Edits to a nanobody against an ORC1/DEAH AAA+ ATPase domain

The target was an ORC1/DEAH AAA+ ATPase domain-containing protein from Actinomycetes, and the sequence used may represent just one domain of it.

Target sequence: MTRGPITPTEAADDEGADHYLNLPGAHVVATDALLAVRDNLADVIEAKAMMCVHGDAGLGKTLSVNTSLREQPAGSVCRVQFRARPTPRDIRHTLFEALAIGGDPPRKPIEFDRVLKDVLAERFRVLVCDEAQWMSRECFEYWRHLWDDRFTDMAIVFVGGGDCYEVLRREPMLSSRVYVWQEFRRMPRAQVLRVIPAYHRIWANTDPELIAFADKSAGHGNFRSWAKITAHAARTLDKIGRDTVDGDVLGYVFSKLSGRSS

The binder was a 120-residue nanobody (VHH), numbered sequentially along its chain rather than by an antibody scheme.

Starting design: EVQLVESGGGLVQAGGSLRLSCAASGFTFSTYPMTWYRQAPGKEREWVAAIFSTGITRYADSVKGRFTISRDNSKNTVYLQMNSLKPEDTAVYYCNVLVLQDGGSSENYWGQGTQVTVSS

A model of the two together, with the target as the first chain:
Amino acid sequence: MTRGPITPTEAADDEGADHYLNLPGAHVVATDALLAVRDNLADVIEAKAMMCVHGDAGLGKTLSVNTSLREQPAGSVCRVQFRARPTPRDIRHTLFEALAIGGDPPRKPIEFDRVLKDVLAERFRVLVCDEAQWMSRECFEYWRHLWDDRFTDMAIVFVGGGDCYEVLRREPMLSSRVYVWQEFRRMPRAQVLRVIPAYHRIWANTDPELIAFADKSAGHGNFRSWAKITAHAARTLDKIGRDTVDGDVLGYVFSKLSGRSS
Amino acid sequence: EVQLVESGGGLVQAGGSLRLSCAASGFTFSTYPMTWYRQAPGKEREWVAAIFSTGITRYADSVKGRFTISRDNSKNTVYLQMNSLKPEDTAVYYCNVLVLQDGGSSENYWGQGTQVTVSS
Repeated sequence: MTRGPITPTEAADDEGADHYLNLPGAHVVATDALLAVRDNLADVIEAKAMMCVHGDAGLGKTLSVNTSLREQPAGSVCRVQFRARPTPRDIRHTLFEALAIGGDPPRKPIEFDRVLKDVLAERFRVLVCDEAQWMSRECFEYWRHLWDDRFTDMAIVFVGGGDCYEVLRREPMLSSRVYVWQEFRRMPRAQVLRVIPAYHRIWANTDPELIAFADKSAGHGNFRSWAKITAHAARTLDKIGRDTVDGDVLGYVFSKLSGRSS
Repeated sequence: EVQLVESGGGLVQAGGSLRLSCAASGFTFSTYPMTWYRQAPGKEREWVAAIFSTGITRYADSVKGRFTISRDNSKNTVYLQMNSLKPEDTAVYYCNVLVLQDGGSSENYWGQGTQVTVSS
């Protein structure tokens, strides 16, 4: 018995792999990176190709990919991830489970590959391999092996840190198959000032110079960092019965975060 | 500077054939997948075919079995052989490449396009 396929929705049964806090009142916002992922994924899906989404932790890679794939047909997105240092055997077993293949996994690798390839040939899927920085070259070669098959029908999206990019980029046989590369970077100041007021209502009427200061001091254009600042600020505002971050509230939040009195 | 120049379009009767070419420059052609798109009047641009540097090819269902994409790395040229043409193949055909930039992101480059008109 296998567990059901990974759904295309952003399922948070156990918080998921997203590094953002699940904060009441937070919204998914159209960052430049999200819009680029959406457009690039459309191209990758059309070409049934490979994509590499890479960058430091907390920049919104996983959220952006998942958000962009919500419009795909039900059951057409298969999402997998690995905790640490998987082997090609681990890839086979994870795919067997994620594709909801019935029965026991084949013992012999040749038979296992045949079963996986047959299932992957039945209909088009987008395979999302999250936390790809943990995979070795041999694991990426196994994904390439499945993708190169004459009959399999899929696009593959690798999502991970810089090690993922370096391995794929360094190997000619792998890099030649990556159709689109997208780096996630920290948001520049201008984007922070546009995006943060839309992210959560406590920032909507906040003086832009305070947002810029918070970003320079703690946010650093990183959504994980901003989610943390926002969570602390929202809790403070709730306790004092206010709804907008001002200089006093921000100063208090920073003194709590840094341990300094202000 | 990345440049893509399409040629080979024209007017052809239904059932006929055309061969499109796309001459490429300004990037390491041999390492990048190359793609053909088309756009009919009043419609969105539509993906047609792709060829990877390894020779692996992909086709839209609407053209499978009729169109063949190929490349010649020594000439930095990608081709689209179009057979059994139908009036619904009438479009401007564009060559496309996604070129990896220094920042680790791909950027799209498009040719000017070449018109294919299939009369019934």

The site centred on the target's Y179 and the strand that follows it, V180 to E183. Around these lay H54 on another strand, K48 and A49 in a loop, and helical residues including D43, E46, A47, W147, D148, Y165, R169 and R177. The nanobody approached with all three CDRs and part of its framework.

All structures and binding outcomes here were predicted by computer, and none was measured. Each step was made on the best design so far, called the template, and compared with it.

Step 1. L100D and N108S were made together in CDR3. L100 had packed against the target's R169 and W181, while N108 only grazed the target's D43. The predicted binding verdict was much worse, and both edits were dropped. The variant had no reliable pose from which to read contacts. Aspartate might have seemed a partner for R169, but it probably could not replace leucine's nonpolar packing, although the effects of the two edits were not separated.

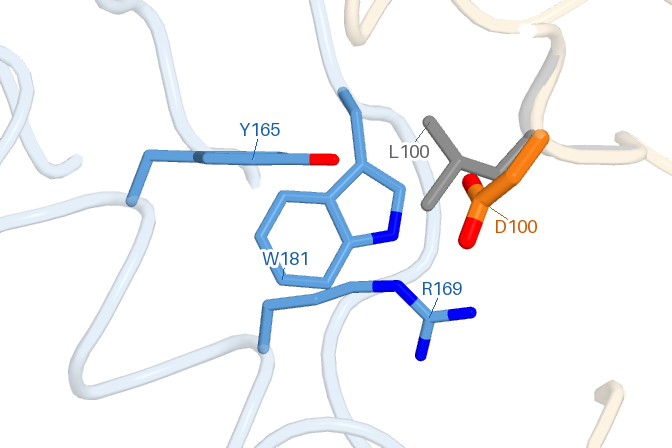
L100D overlaid on the template's pose near target Y165, R169 and W181, with the old side chain gray, the new one orange and target residues blue. Here and below, any dashes link polar atoms that lie close in one sampled model; the discussion ignores those that don't recur across predictions.

Step 2. L100F was paired with S106T, also in CDR3. L100 had rested on the target's R169 and W181, and S106 had packed on its V180 while hydrogen bonding to the W181 backbone, in part through its own backbone. The computed binding call was greatly weakened, so the template stood. Again no dependable pose emerged. Phenylalanine kept the hydrophobic character but added a rigid ring, and threonine added a branch beside the backbone; either could have crowded the target strand.

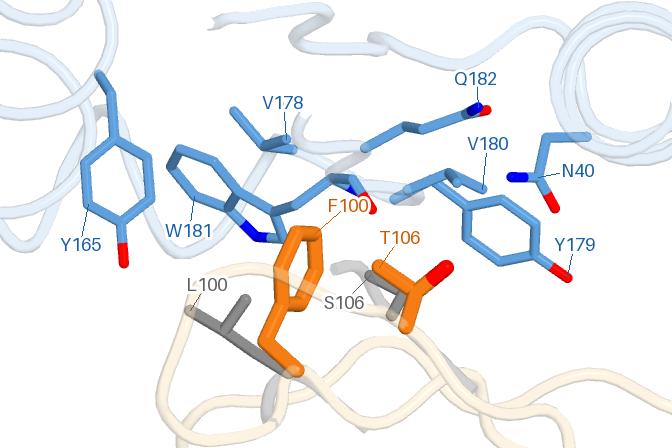
L100F and S106T overlaid on the template's pose near target Y165 and V178 to Q182.

Step 3. S53T in CDR2 came with G103K in CDR3. S53 had just brushed the target's S176, and G103 had made only marginal contact with its E183 and R185. For this mutant, predicted target binding was sharply diminished, and neither edit was kept. The complex could not be modelled with confidence, and such faint original contacts did not explain the loss. One possibility was that the CDR3 turn needed glycine's flexibility.

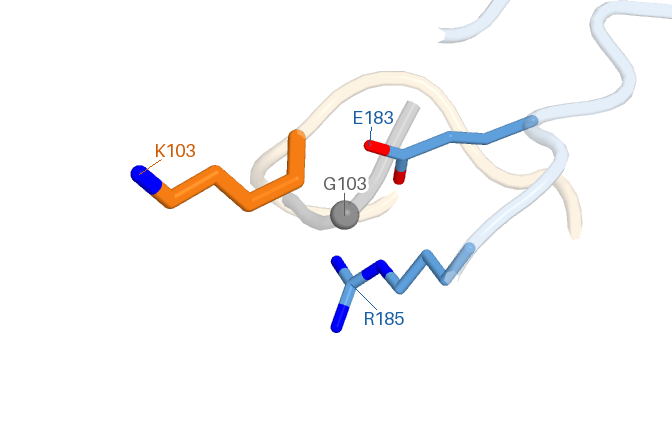
G103K with target E183 and R185.

Step 4. G104S was made alone in CDR3, where the glycine backbone had hydrogen bonded to the target's H54. Predicted affinity declined from the template's, and glycine was retained. Serine preserved that bond and added packing on the target's Y165 and E183. Since more contact brought no benefit, even a small side chain may have crowded the loop or disfavored its backbone shape.

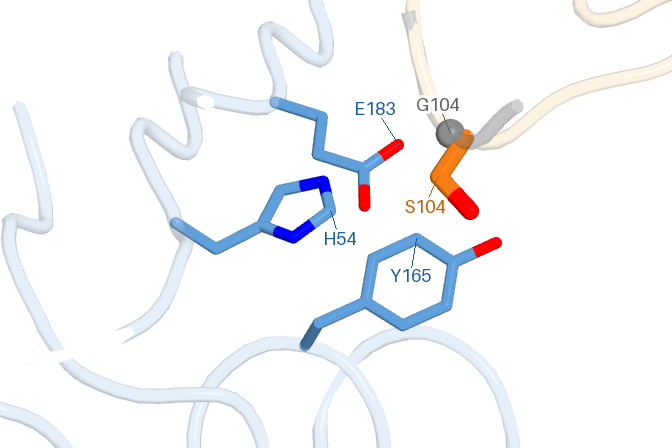
G104S with target H54, Y165 and E183.

Step 5. L100S, on its own, replaced the CDR3 leucine that lay against the target's R169 and W181. The modelled verdict on binding was far worse, and the edit was discarded. No trustworthy pose remained. This result isolated position 100: a small polar residue probably left the tryptophan ring and the arginine's hydrocarbon stem uncovered. With the aspartate and phenylalanine variants, it suggested a need for both leucine's nonpolar surface and its shape.

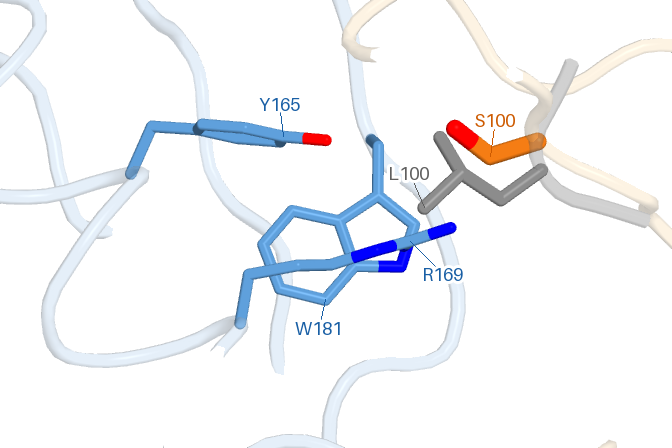
L100S with target Y165, R169 and W181.

Step 6. T54A shortened a CDR2 residue that had packed on the target's R177. The predicted binding call was improved, and this variant became the template. Alanine hardly reached R177, so added contact at this position could not account for the gain. Removing threonine's branch and hydroxyl may have let CDR2 settle more comfortably against the target.

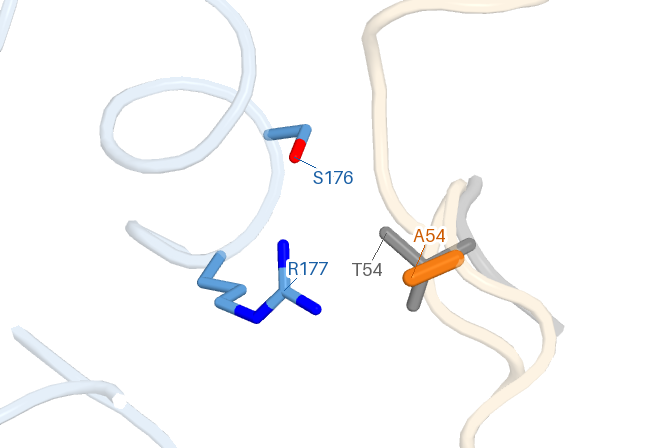
T54A with target S176 and R177.

Step 7. I56P in CDR2 was combined with S106T in CDR3. In the current template I56 had packed on the target's W147 and D148, and S106 had lain on its V180 and bonded to the W181 backbone. The mutant's expected target binding was diminished, so both edits were set aside. Proline held W147 but lost D148, and the binder's R58 came off W147. Threonine kept the hydrogen bonds and added packing on W181. Either the thinner CDR2 contact or the branch at 106 could have been responsible.

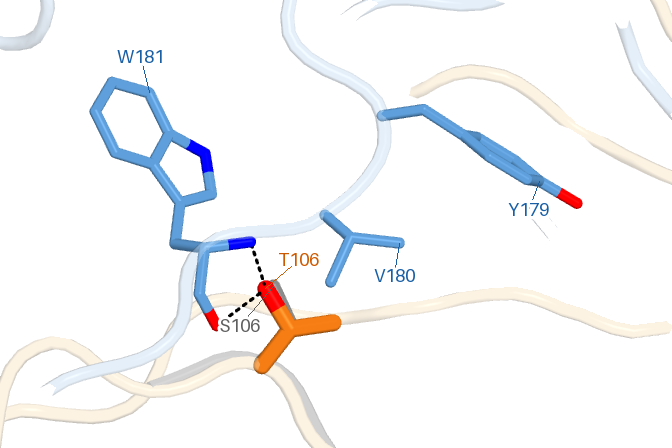
S106T with target Y179, V180 and W181.

Step 8. P33I in CDR1 was made with S105R in CDR3. P33 had packed on the target's Y179, and S105 had hydrogen bonded to the backbone of its E183. Computed affinity showed no real departure from the template, which stayed in place. Isoleucine still packed on Y179, whereas arginine gave up the hydrogen bond and only skimmed the target's W181. The binder's R58 shifted from W147 to the target's K48 and A47 backbone, and the binder's K64 no longer sat close to the like charge of K48. Gains and losses may have cancelled.

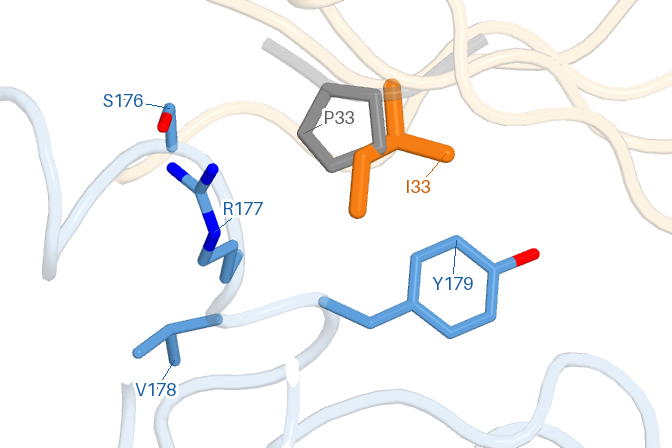
P33I with target S176, R177, V178 and Y179.

Step 9. G104L put leucine at the CDR3 glycine whose backbone had bonded to the target's H54. The binding verdict, as predicted, was a large worsening, and the template was unchanged. The H54 bond survived, leucine packed on the target's E183, and the binder's K64 moved away from the target's K48. None of this explained the loss directly, but a penalty greater than serine's was consistent with little room for a side chain.

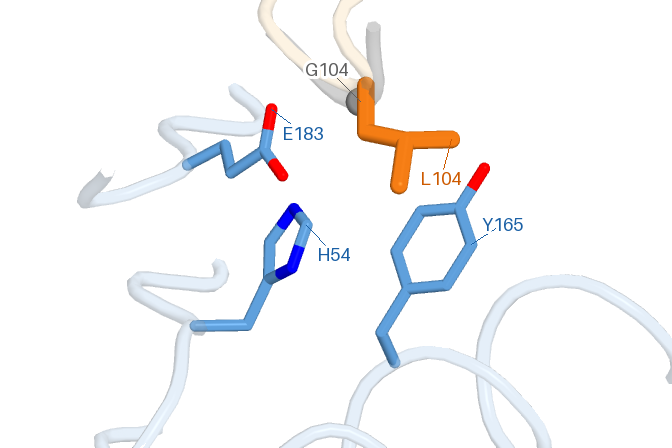
G104L with target H54, Y165 and E183.

Step 10. G104F placed an aromatic ring at the same glycine, the backbone partner of the target's H54. The modelled binding call was heavily weakened, and glycine again stayed. Phenylalanine kept the bond and packed on the target's H54, Y165 and E183, while the binder's R58 gained a bond to the W147 backbone. All three replacements at 104 had added contact yet fared worse, suggesting that glycine's small size or backbone freedom mattered more.

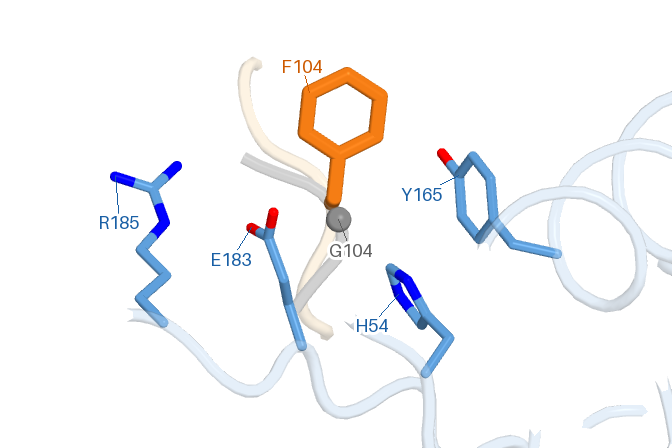
G104F with target H54, Y165, E183 and R185.

Step 11. T31D in CDR1 accompanied I56P in CDR2. T31 had lightly touched the target's S176, and I56 had packed on its W147 and D148. Predicted target binding was essentially preserved in this mutant, and it was not adopted. Aspartate only brushed S175 and S176, and proline again lost D148. The binder's A54 backbone gained a hydrogen bond to the target's R177, and its R58 gained one to the W147 backbone. Proline thus appeared tolerable, which cast suspicion on S106T in step 7 without isolating it.

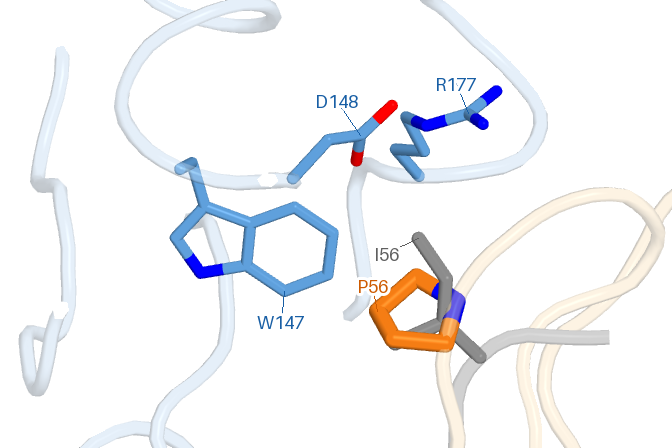
I56P with target W147, D148 and R177.

Step 12. R58Y replaced a CDR2 arginine that had packed on the target's W147. Expected affinity fell far below the template's, and arginine was kept. No convincing pose was found. Arginine can lie against an aromatic ring and also reach backbone carbonyls, and a stiff, neutral tyrosine probably could not fill the same role.

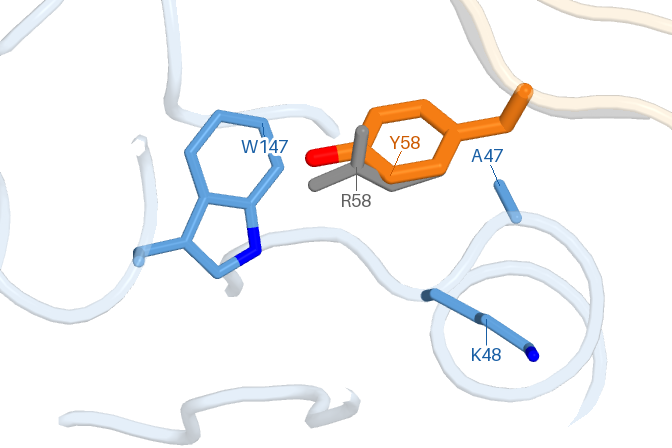
R58Y overlaid on the template's pose near target A47, K48 and W147.

Step 13. S106V changed the CDR3 serine that had packed on the target's V180 and hydrogen bonded to its W181 backbone. The computed binding verdict was much worse, so the edit went no further. The pose became unreliable. Valine removed the hydroxyl and added a branch. Both threonine variants had also lost ground despite keeping a hydroxyl, so the likeliest reading was that this position needed a small, unbranched polar residue.

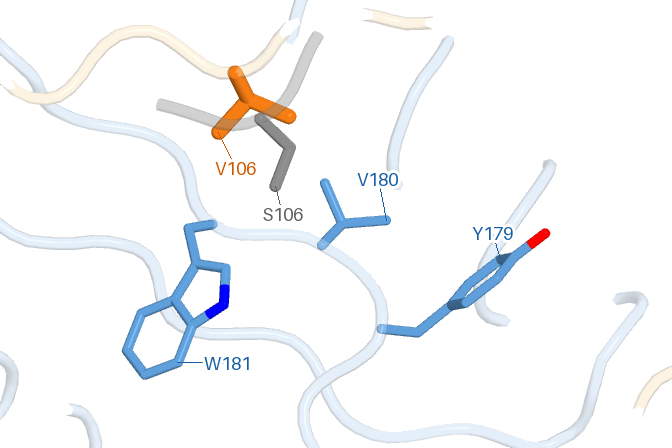
S106V overlaid on the template's pose near target Y179, V180 and W181.

Step 14. T31D in CDR1 was joined with L98R in CDR3. T31 had made slight contact with the target's S176, and L98 had packed on its Y179. The binding call was a predicted improvement, and both edits entered the template. D31 remained peripheral. R98 still packed on Y179, reached the target's V180 and D43, and formed a salt bridge with D43. The binder's T35 and Y37 gained contacts with Y179, and its R58 bonded to the W147 backbone. Arginine plausibly helped by adding a charge pair while preserving packing, though it was never tested alone.

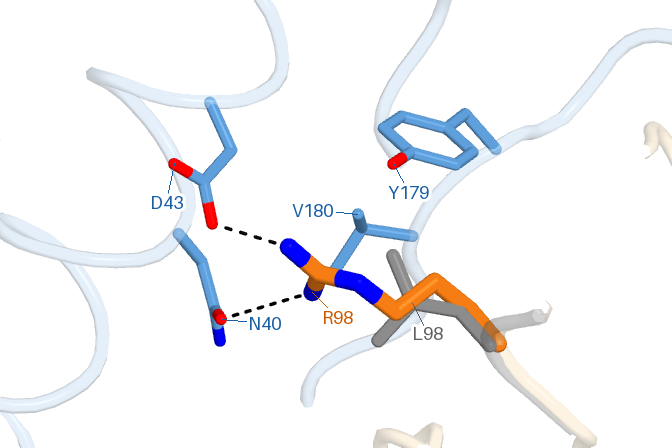
L98R with target N40, D43, Y179 and V180.

Step 15. F52W and I56N were made together in CDR2. F52 had packed on the target's A49, W147 and R177, and I56 on its W147 and D148. Modelled target binding was enhanced, and the mutant became the template. Tryptophan kept phenylalanine's contacts, extended to Y179 and hydrogen bonded to the R177 backbone. Asparagine stayed on W147 and hydrogen bonded to D148. The contacts that the binder's T35, Y37 and R58 had gained in step 14 were lost. Both new side chains offered a hydrogen bond donor alongside packing, which may explain the gain, but their shares were unknown.

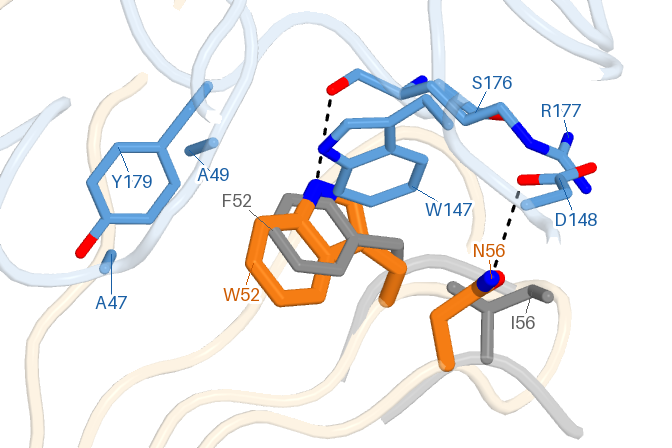
F52W and I56N with target A49, W147, D148, R177 and Y179.

The best design overall carried T31D, F52W, T54A, I56N and L98R. It was predicted to bind far better than the starting design, with a confidently modelled interface.

Final design: EVQLVESGGGLVQAGGSLRLSCAASGFTFSDYPMTWYRQAPGKEREWVAAIWSAGNTRYADSVKGRFTISRDNSKNTVYLQMNSLKPEDTAVYYCNVRVLQDGGSSENYWGQGTQVTVSS

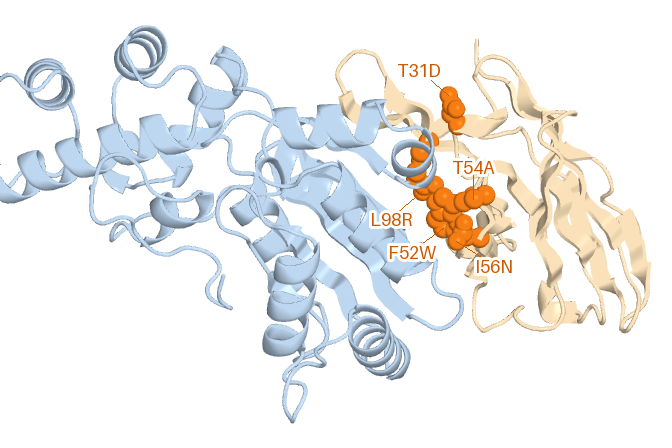
The whole final complex, with the target pale blue, the binder pale orange and the side chains that differ from the start as orange spheres.

The predictions favored a binder that kept its CDR3 fitted closely along the target's W181 strand. That meant leucine at 100 against the target's Y165, R169 and W181, glycine at 104 beside H54, and serine at 106 bonded to the W181 backbone. The target's Y179 was surrounded by the binder's P33, T35, W52 and R98, and the long, positive side chain at 98 also paired with D43. In CDR2, the favored set was a large aromatic with a hydrogen bond donor at 52, a small residue at 54, a polar partner for the target's D148 at 56, and arginine at 58 against W147. The framework's W47 packed on the target's E46 and A47 but was never varied.

The changes to avoid, on these predictions, were small polar residues at 100, added side chains at 104, branching at 106 and tyrosine at 58. Phenylalanine at 100 and the S53T and G103K pair were also suspect, though tested only in combination. Extra contact alone was a poor guide, and the favored edits either trimmed a side chain or came in variants that added a well-placed polar interaction to existing packing.